Side-chain swaps in an antibody Fv against a Bacillota cupin domain protein

Target, a cupin domain-containing protein: MRSLFMNSYCSSILFDHGPNPFTINLRNAASHNCNSCTTLWSGSSLELKLLNILPWKTTGWKQHPETDQIIRIECGTALLILASKKCHPNSQKTLHNGDAVFIPAGTWYNLKNISKCPLKLSLVQISSNNFKN

Starting Fv, heavy and light variable domains: VH: DVQLQESGPSLVKPSQTLSLTCSVTGDEFVDDTLSWIRKFPGNRLEYMGFVNQAQVAQYNPSLKSRISITRDTSKNQYYLDLNSVTTEDTATYYCANGNLYYWGQGTLVTVSA VL: DIVLTQSPATLSVTPGNSVSLSCRASQSVNNGLHWYQQKSHESPRLLIKYASTRMSGIPSRFSGSGSGTDFTLSINSVETEDFGMYFCQQKWQHPWTFGGGTKLEIK

Co-folded model of the target and the binder:
């Protein structure tokens, strides 16, 4: 009948467990993340973060010049907007549970929660090679 | 950009509680787990502990009976309380994000009668 | 606790020369070793994460190497703004610990 804290319970294990070996169910972890952003694991080559986007809110326009990113919809419905320039969106797509989007370095994107429920995401940021010579 | 700023008294008497606040502003992708670190005279650094979004804290065992780290999510503020201080707690206190990628400017706290 | 021993304690160098700073762990920390720079009256600045990954905005003259127990921070062609304290820090086992530091100073 009543639901006091439906799928919005915070989890005591949501903190950075890197660089040690670590296992977790990502959908369950993302569903319990109440912060806008939580780093769950960081290491030399990648970081995994959990994102929580409130109903009807967006990431805003983002661009990461040196990192590729993988974003997975763990729970919810999102509108993905892609652009090569901030002012010139050139594609969009609705994403659902289990969908993933691969965003190469330098691509502009904006991810919008288009539902009344929180949008729960997992995000992997992959460092490019650090050759600077 | 992420900004962290420590605030609180610069002078505390022995046996009292040292209480500091860390205010966090900036990038929405910042990890909300927050750590406290202190630097003693003589350049020795000590990791004190962290708190996560569920108010679960983990403390350096050397401080466990005296330390409390808490957060107020409504104000985006984090708190350090260190009980029963002595002159040996004189240090510069820093807050930092959980990975220690971003640090506050630090605040010197002197413990003196 | 994992003890990090930095050597030398003080390193005097003429600008333009290259230096290496050592950090040795009392037990393996795998690649969970970070390097920080701290100049007078400033907060620590993360230079290298996970032994060898340079942070964004850090000049390429800084590099890190090593794994397990032996780690090195190298500064190729030291510049005047590089003088200050350097600390290593392990993120492998709680409590996280720092080395005692190396002071890099002008010769």
């Amino acid at each position: 009948m009543r639901s006091l804290f439906m799928n919005s319970y915070c989890s005591s294990i949501l903190f950075d467990h890197g660089p040690n070996p670590f296992t977790i169910n990502l959908r369950n972890a993302a569903s319990h993340n109440c912060n806008s952003c939580t780093t769950l694991w960081s290491g030399s080559s990648l970081e995994l973060k959990l994102l929580n986007i409130l109903p009807w809110k967006t990431t805003g326009w983002k661009q990461h010049p040196e990192t590729d990113q993988i974003i997975r919809i763990e729970c919810g419905t999102a509108l993905l907007i892609l652009a090569s320039k901030k002012c010139h969106p050139n594609s969009q797509k609705t994403l659902h549970n289990g969908d993933a989007v691969f965003i190469p370095a330098g691509t502009w994107y904006n991810l919008k929660n288009i539902s009344k429920c929180p949008l729960k995401l997992s995000l992997v940021q992959i460092s490019s090679n650090n050759f600077k010579n | 950009d992420v900004q962290l700023q420590e605030s609180g008294p610069s002078l505390v008497k022995p046996s009292q509680t040292l209480s500091l606040t860390c205010s966090v502003t900036g990038d929405e992708f910042v990890d909300d787990t927050l750590s406290w670190i202190r630097k003693f005279p003589g350049n020795r650094l000590e990791y004190m502990g962290f708190v996560n979004q569920a108010q679960v804290a983990q403390y350096n065992p050397s401080l466990k009976s005296r330390i409390s780290i808490t957060r107020d999510t409504s104000k985006n503020q984090y708190y350090l309380d260190l009980n029963s201080v002595t002159t040996e707690d004189t240090a510069t206190y820093y807050c930092a994000n959980g990975n220690l990628y971003y640090w506050g400017q630090g605040t010197l706290v002197t413990v003196s009668a | 606790d994992i003890v990090l021993t930095q050597s030398p304690a003080t390193l005097s160098v003429t600008p333009g020369n290259s230096v290496s700073l050592s950090c040795r762990a009392s037990q393996s920390v795998n690649n969970g070793l970070h390097w920080y720079q701290q100049k007078s009256h400033e907060s620590p600045r993360l230079l290298i994460k996970y032994a060898s990954t340079r942070m964004s905005g850090i000049p390429s003259r800084f590099s890190g190497s090593g794994s397990g127990t032996d780690f090195t921070l190298s500064i190729n062609s030291v510049e005047t703004e590089d003088f200050g304290m350097y600390f290593c820090q392990q993120k492998w086992q709680h409590p996280w610990t720092f080395g005692g530091g190396t002071k890099l100073e002008i010769k």

The site is mostly loops, with some strand. The heavy chain covers target Ser11 to Phe15 and Asn33 to Thr39, while the light chain meets Asp16, Pro19, Asn20 and Ser42 to Ser44. Binder residues are labelled heavy or light, the rest are the target's, and numbering is sequential along each chain (not Kabat). Structures and outcomes alike are computed, and none has been checked by experiment. Each step is compared with the working design, the best one so far.

Step 1. Heavy Gln53→Thr shortens a CDR-H2 residue that rests against target Leu14 and Asn35 and hydrogen bonds to Asn33, Thr38 and the backbone of Cys34 and Asn35. The variant is predicted to lose affinity and is dropped. Threonine holds only Asn35, probably because it is too short to span glutamine's partners.

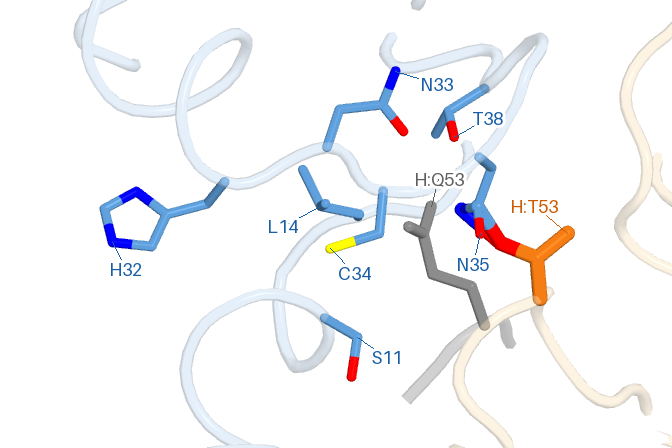
Heavy Gln53→Thr near target Leu14, Asn33 to Asn35 and Thr38, with the old side chain gray, the new one orange and target residues blue. Here and below, any dashes link polar atoms that lie close in one sampled model; a bond that most other predictions lack is treated as absent in the text.

Step 2. Heavy Val56→Ser changes a CDR-H2 residue lying against target Ser12. Carrying it, the binder has improved predicted binding and becomes the working design. Serine keeps that contact, while heavy Asn52 gains packing on Ser12 and heavy Gln53 on Asn33 and Cys34. A smaller, polar side chain may let the loop settle closer.

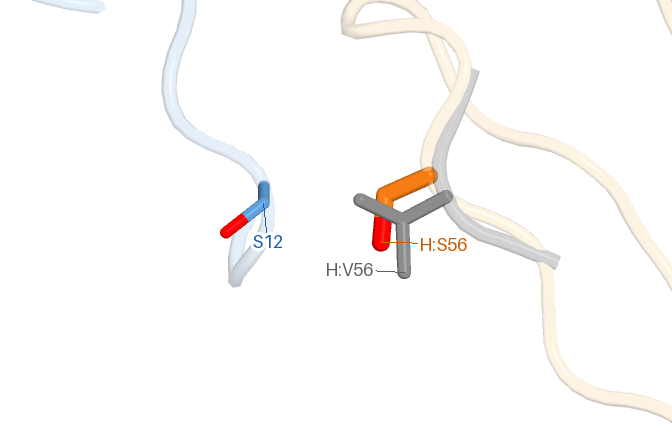
Heavy Val56→Ser beside target Ser12.

Step 3. Heavy Asn52→Tyr replaces a CDR-H2 residue that touches target Ser12 and hydrogen bonds to the backbone of Ser11, Ser12 and Leu14. This binder outbinds the working design in the prediction, so the swap stays. Tyrosine retains the Ser12 bond and packs against Ser12, Leu14 and Phe15. Covering that hydrophobic pair plausibly outweighs the lost hydrogen bonds.

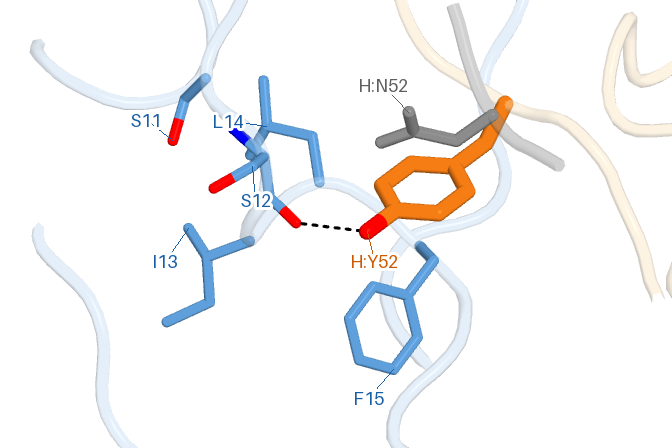
Heavy Asn52→Tyr along target Ser11 to Phe15.

Step 4. Light Ser52→Asp adds a charge at a CDR-L2 position with no consistent target contact. The swap is computed to be affinity-neutral and is not kept. Aspartate forms a salt bridge with target Lys132, but an exposed pair near a chain end may barely repay the cost of shedding water.

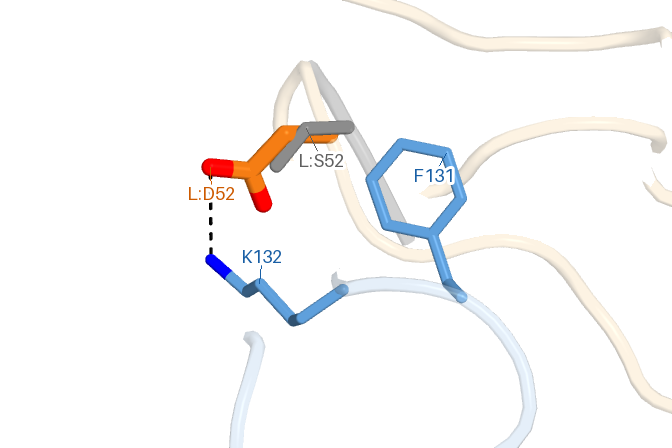
Light Ser52→Asp near target Phe131 and Lys132.

Step 5. Heavy Phe29→Ile removes a CDR-H1 ring that now sits against target Leu51, Thr59, Lys62, His64 and Leu123. The variant is expected to keep the working design's affinity, and phenylalanine stays. Isoleucine touches just Cys37 and Lys62, so the ring's wider packing seems less important than it looks.

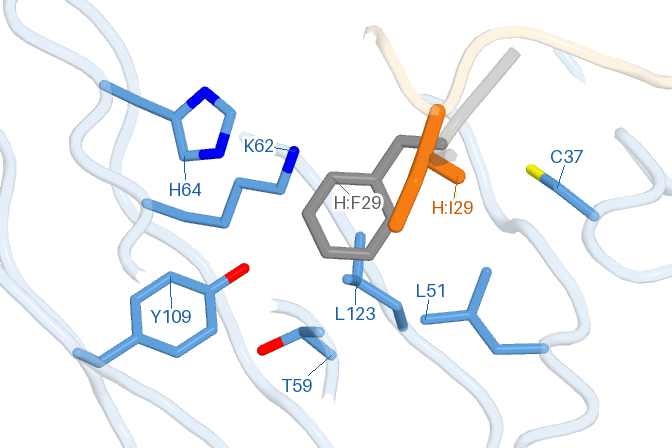
Heavy Phe29→Ile among target Cys37, Leu51, Thr59, Lys62, His64 and Leu123.

Step 6. Light Arg54→Lys trades one positive side chain for another at a CDR-L2 position without a regular partner on the target. Modelled binding is essentially unchanged, so arginine remains. Lysine only grazes target Asn129, which fits a position on the fringe of the interface.

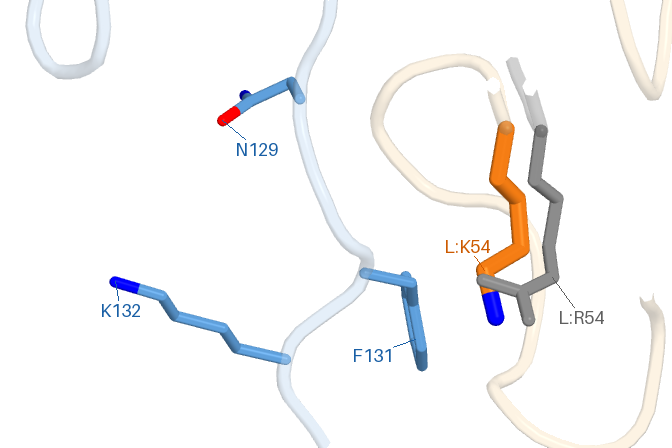
Light Arg54→Lys near target Asn129, Phe131 and Lys132.

Step 7. Light Tyr50→Asp replaces a CDR-L2 ring that covers target Pro19, Ser42, Gly43 and Ser44 and hydrogen bonds to both the side chain and backbone of Ser42. This binder is predicted to underperform the working design by a wide margin and is discarded. Aspartate only brushes the patch, the Ser42 bonds go, and light Trp92 loses its packing on Pro19. A short, charged group is probably a poor substitute for a broad ring against proline and glycine.

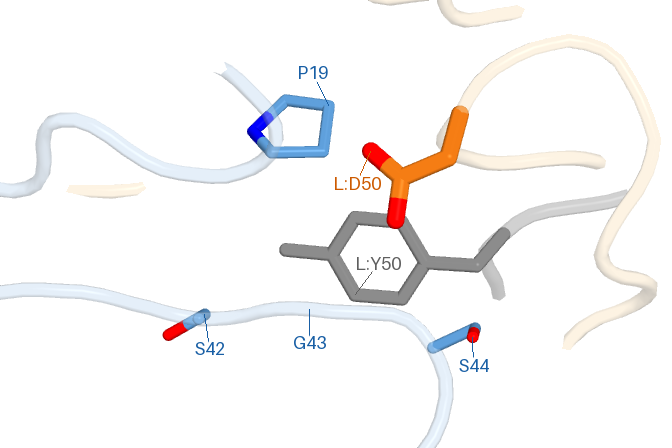
Light Tyr50→Asp by target Pro19 and Ser42 to Ser44.

Step 8. Heavy Asp32→Leu alters a CDR-H1 residue that contacts target Asn35, hydrogen bonds to the Ser36 backbone and pairs main chain to main chain with Cys37. The prediction is affinity-neutral, and the swap is set aside. Leucine merely skims Cys37, but heavy Phe29 picks up Ser36 and Ile53 on the target, which may offset the lost bonds.

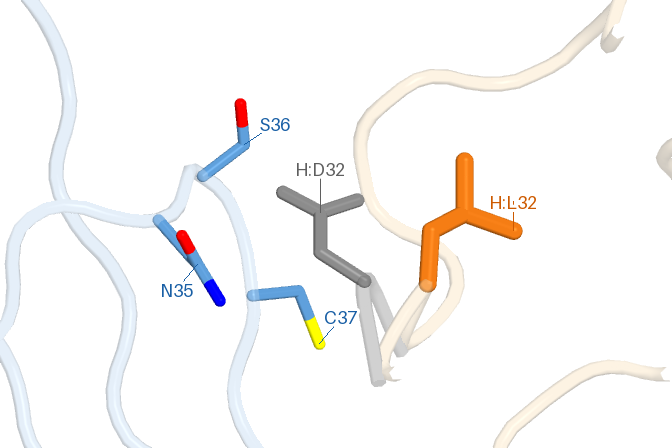
Heavy Asp32→Leu beside target Asn35, Ser36 and Cys37.

Step 9. Heavy Thr33→Ser takes a methyl group from a CDR-H1 residue that only just reaches target Asn35. The variant should hold its affinity, according to the model, and threonine stays. Serine makes the same faint contact, so the methyl apparently contributes little.

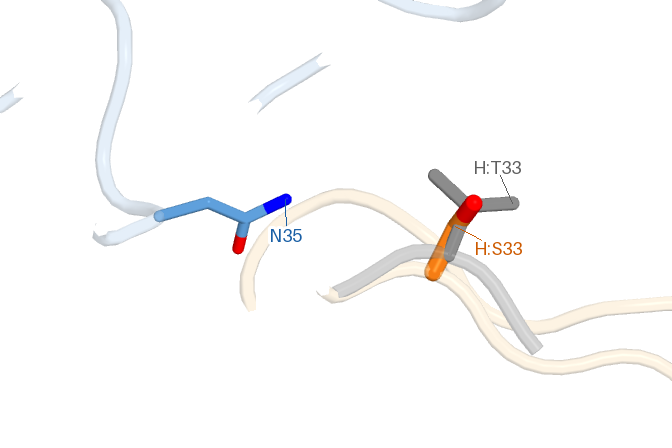
Heavy Thr33→Ser next to target Asn35.

Step 10. Heavy Tyr52→Val removes the ring lying on target Ser12, Leu14 and Phe15, along with the hydrogen bond to the Ser12 backbone. With valine, the binder is about level in predicted binding, so tyrosine is retained. Valine still packs on Ser12 and Phe15, and its backbone bonds to Asn35, while heavy Tyr101 and Tyr102 reach target Phe131. Those gains may compensate, suggesting that a ring is not the only option here.

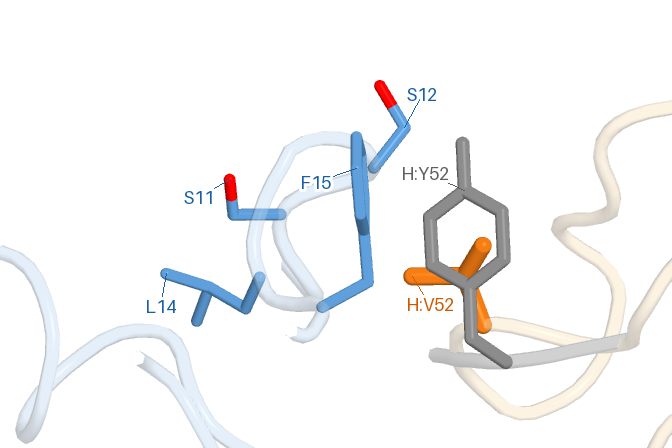
Heavy Tyr52→Val near target Ser11, Ser12, Leu14 and Phe15.

Step 11. Heavy Phe29→Leu again replaces the ring that touches target Leu51, Thr59, Lys62, His64 and Leu123. This binder matches the working design in modelled affinity and is not adopted. Leucine finds no lasting contact, which strengthens the inference that packing at this position is dispensable.

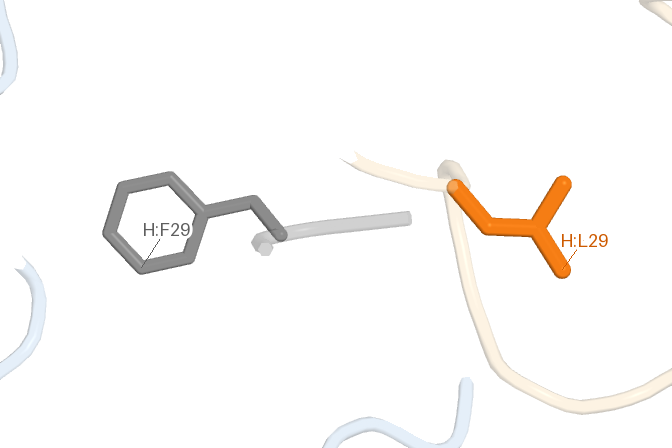
Heavy Phe29→Leu, with the old binder laid onto the new pose and no target residue near enough to draw.

Step 12. Heavy Glu28→Pro changes a CDR-H1 residue resting on target Thr59. The swap is predicted to be affinity-enhancing and joins the working design. Proline itself scarcely touches Ser36 and Cys37. However, heavy Phe29 gains target Ser36 and Ile53, and the heavy Val30 backbone bonds to target Lys49, although heavy Asp31 loses packing on Thr39. Proline restricts the backbone, so it may hold the loop in a shape that suits the site.

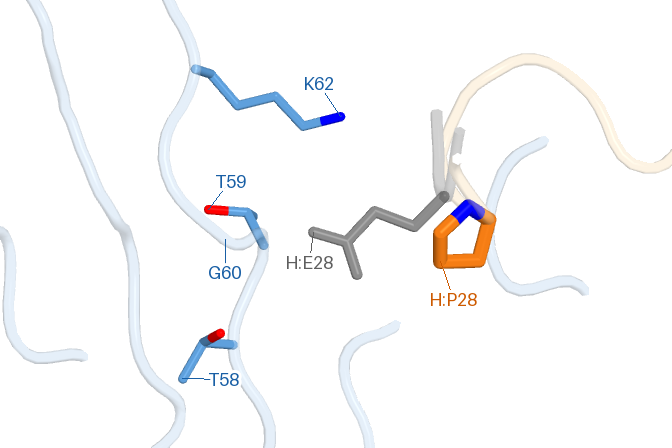
Heavy Glu28→Pro near target Thr58, Thr59, Gly60 and Lys62.

Step 13. Light Gly32→Leu adds a side chain where CDR-L1 makes glancing contact with target Pro19. The variant is expected to lose a great deal of affinity, so glycine stays. The complex cannot be modelled with confidence, leaving no new contacts to interpret. Crowding is a reasonable guess, since light Tyr50 and Trp92 already close around Pro19.

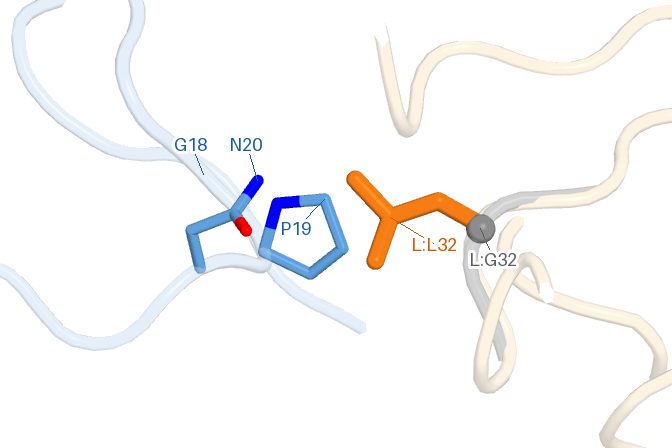
Light Gly32→Leu, laid onto the earlier design's pose, beside target Gly18, Pro19 and Asn20.

Step 14. Heavy Gln58→Tyr puts a ring at a CDR-H2 position that barely meets target Phe15. Carrying it, the binder has impaired predicted binding, and the swap is dropped. Tyrosine makes no steady contact, and two hydrogen bonds disappear: heavy Tyr52 to target Asn35 and heavy Asn99 to target Asp16. The extra bulk may shift the fit without adding anything of its own.

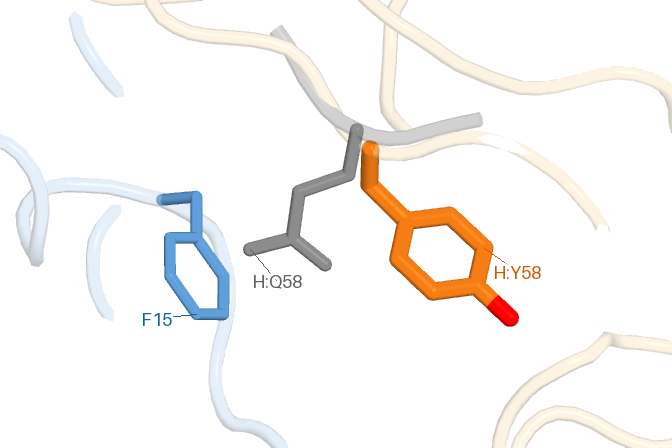
Heavy Gln58→Tyr near target Phe15.

Step 15. Heavy Phe29→Pro replaces a ring that now lies against target Ser36, Cys37, Leu51, Ile53 and Thr59. This binder falls short of the working design in the prediction and is not kept. Proline has no stable contact, and heavy Asp27 loses its salt bridge to target Lys62. Leucine lost the packing at no apparent cost, albeit before heavy Pro28 arrived, so the likelier problem is a loop distorted by two consecutive prolines.

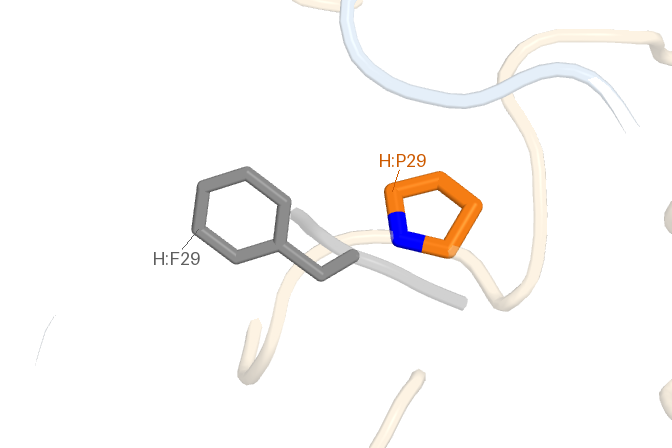
Heavy Phe29→Pro, with the old binder overlaid on the new pose and no target residue within drawing distance.

Step 16. Heavy Tyr52→Leu changes the residue that packs on target Ser12, Leu14 and Phe15 and hydrogen bonds with Ser12 and Asn35. The computed effect is affinity-reducing, so tyrosine remains. Leucine keeps only Phe15, and heavy Gln53 slips off Leu14. Valine, though tested in an earlier background, held Ser12 and Asn35 as well, so hydrophobicity alone seems insufficient.

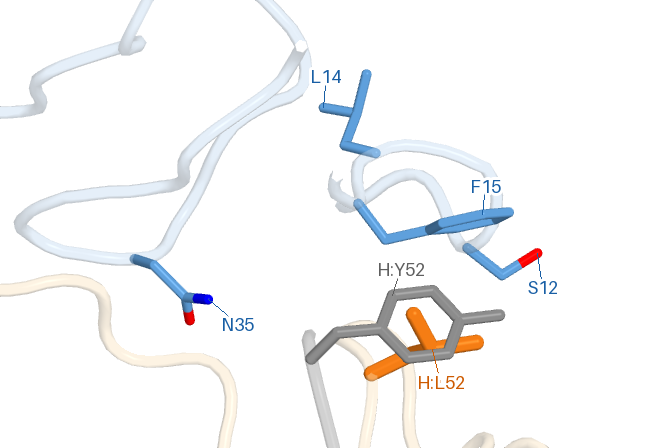
Heavy Tyr52→Leu among target Ser12, Leu14, Phe15 and Asn35.

Step 17. Heavy Asp32→Asn removes the charge from a residue that contacts target Asn35 and hydrogen bonds to the backbone of Ser36 and Cys37. The variant is predicted to retain the working design's affinity and is not carried forward. Asparagine reproduces all of those contacts, so the charge appears unnecessary.

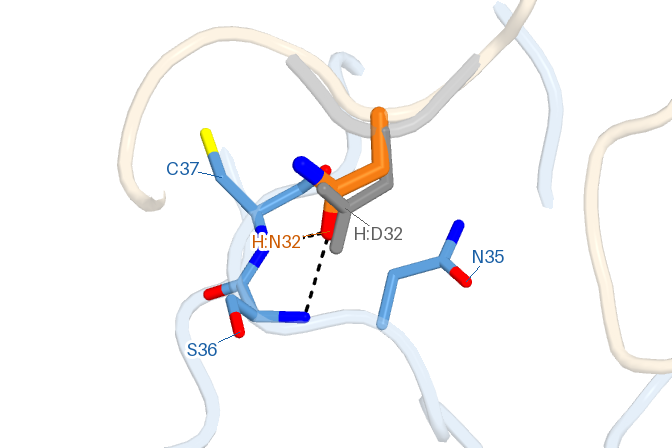
Heavy Asp32→Asn beside target Asn35, Ser36 and Cys37.

The best design overall carries heavy Val56→Ser, Asn52→Tyr and Glu28→Pro. It is predicted to bind far better than the starting Fv, with a confidently modelled interface.

Final sequences: VH: DVQLQESGPSLVKPSQTLSLTCSVTGDPFVDDTLSWIRKFPGNRLEYMGFVYQAQSAQYNPSLKSRISITRDTSKNQYYLDLNSVTTEDTATYYCANGNLYYWGQGTLVTVSA VL: DIVLTQSPATLSVTPGNSVSLSCRASQSVNNGLHWYQQKSHESPRLLIKYASTRMSGIPSRFSGSGSGTDFTLSINSVETEDFGMYFCQQKWQHPWTFGGGTKLEIK

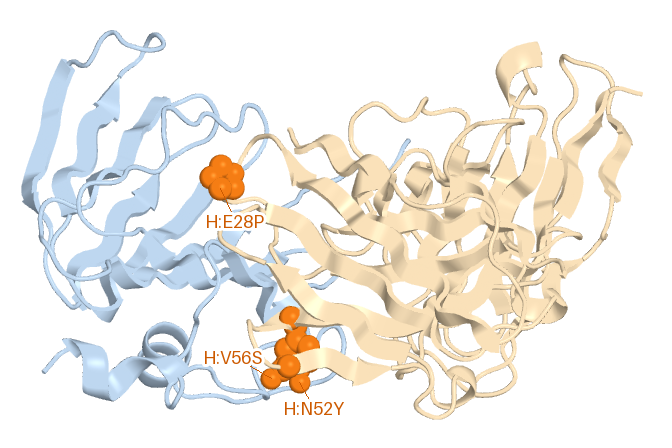
The final complex, with the target pale blue, the binder pale orange and side chains that differ from the start as orange spheres.

So what does this target want? On the light chain, the predictions favor tyrosine at 50, covering target Pro19 and Ser42 to Ser44, and glycine at 32. Aspartate at the first and leucine at the second bring the largest predicted losses. Light Lys91 and Trp92 also hold target Asp16 and Pro19, but their importance is untested.

On the heavy chain, the predictions favor a long polar glutamine at 53, a small serine at 56 and proline at 28. Heavy 52 does best with a side chain that packs on both target Ser12 and Phe15, as tyrosine and valine do. They argue against leucine there, threonine at heavy 53, tyrosine at heavy 58 and a second proline at heavy 29. Heavy 29 otherwise tolerates isoleucine or leucine, heavy 32 needs no charge, and the swaps at heavy 33, light 52 and light 54 make little predicted difference, even when one adds a salt bridge.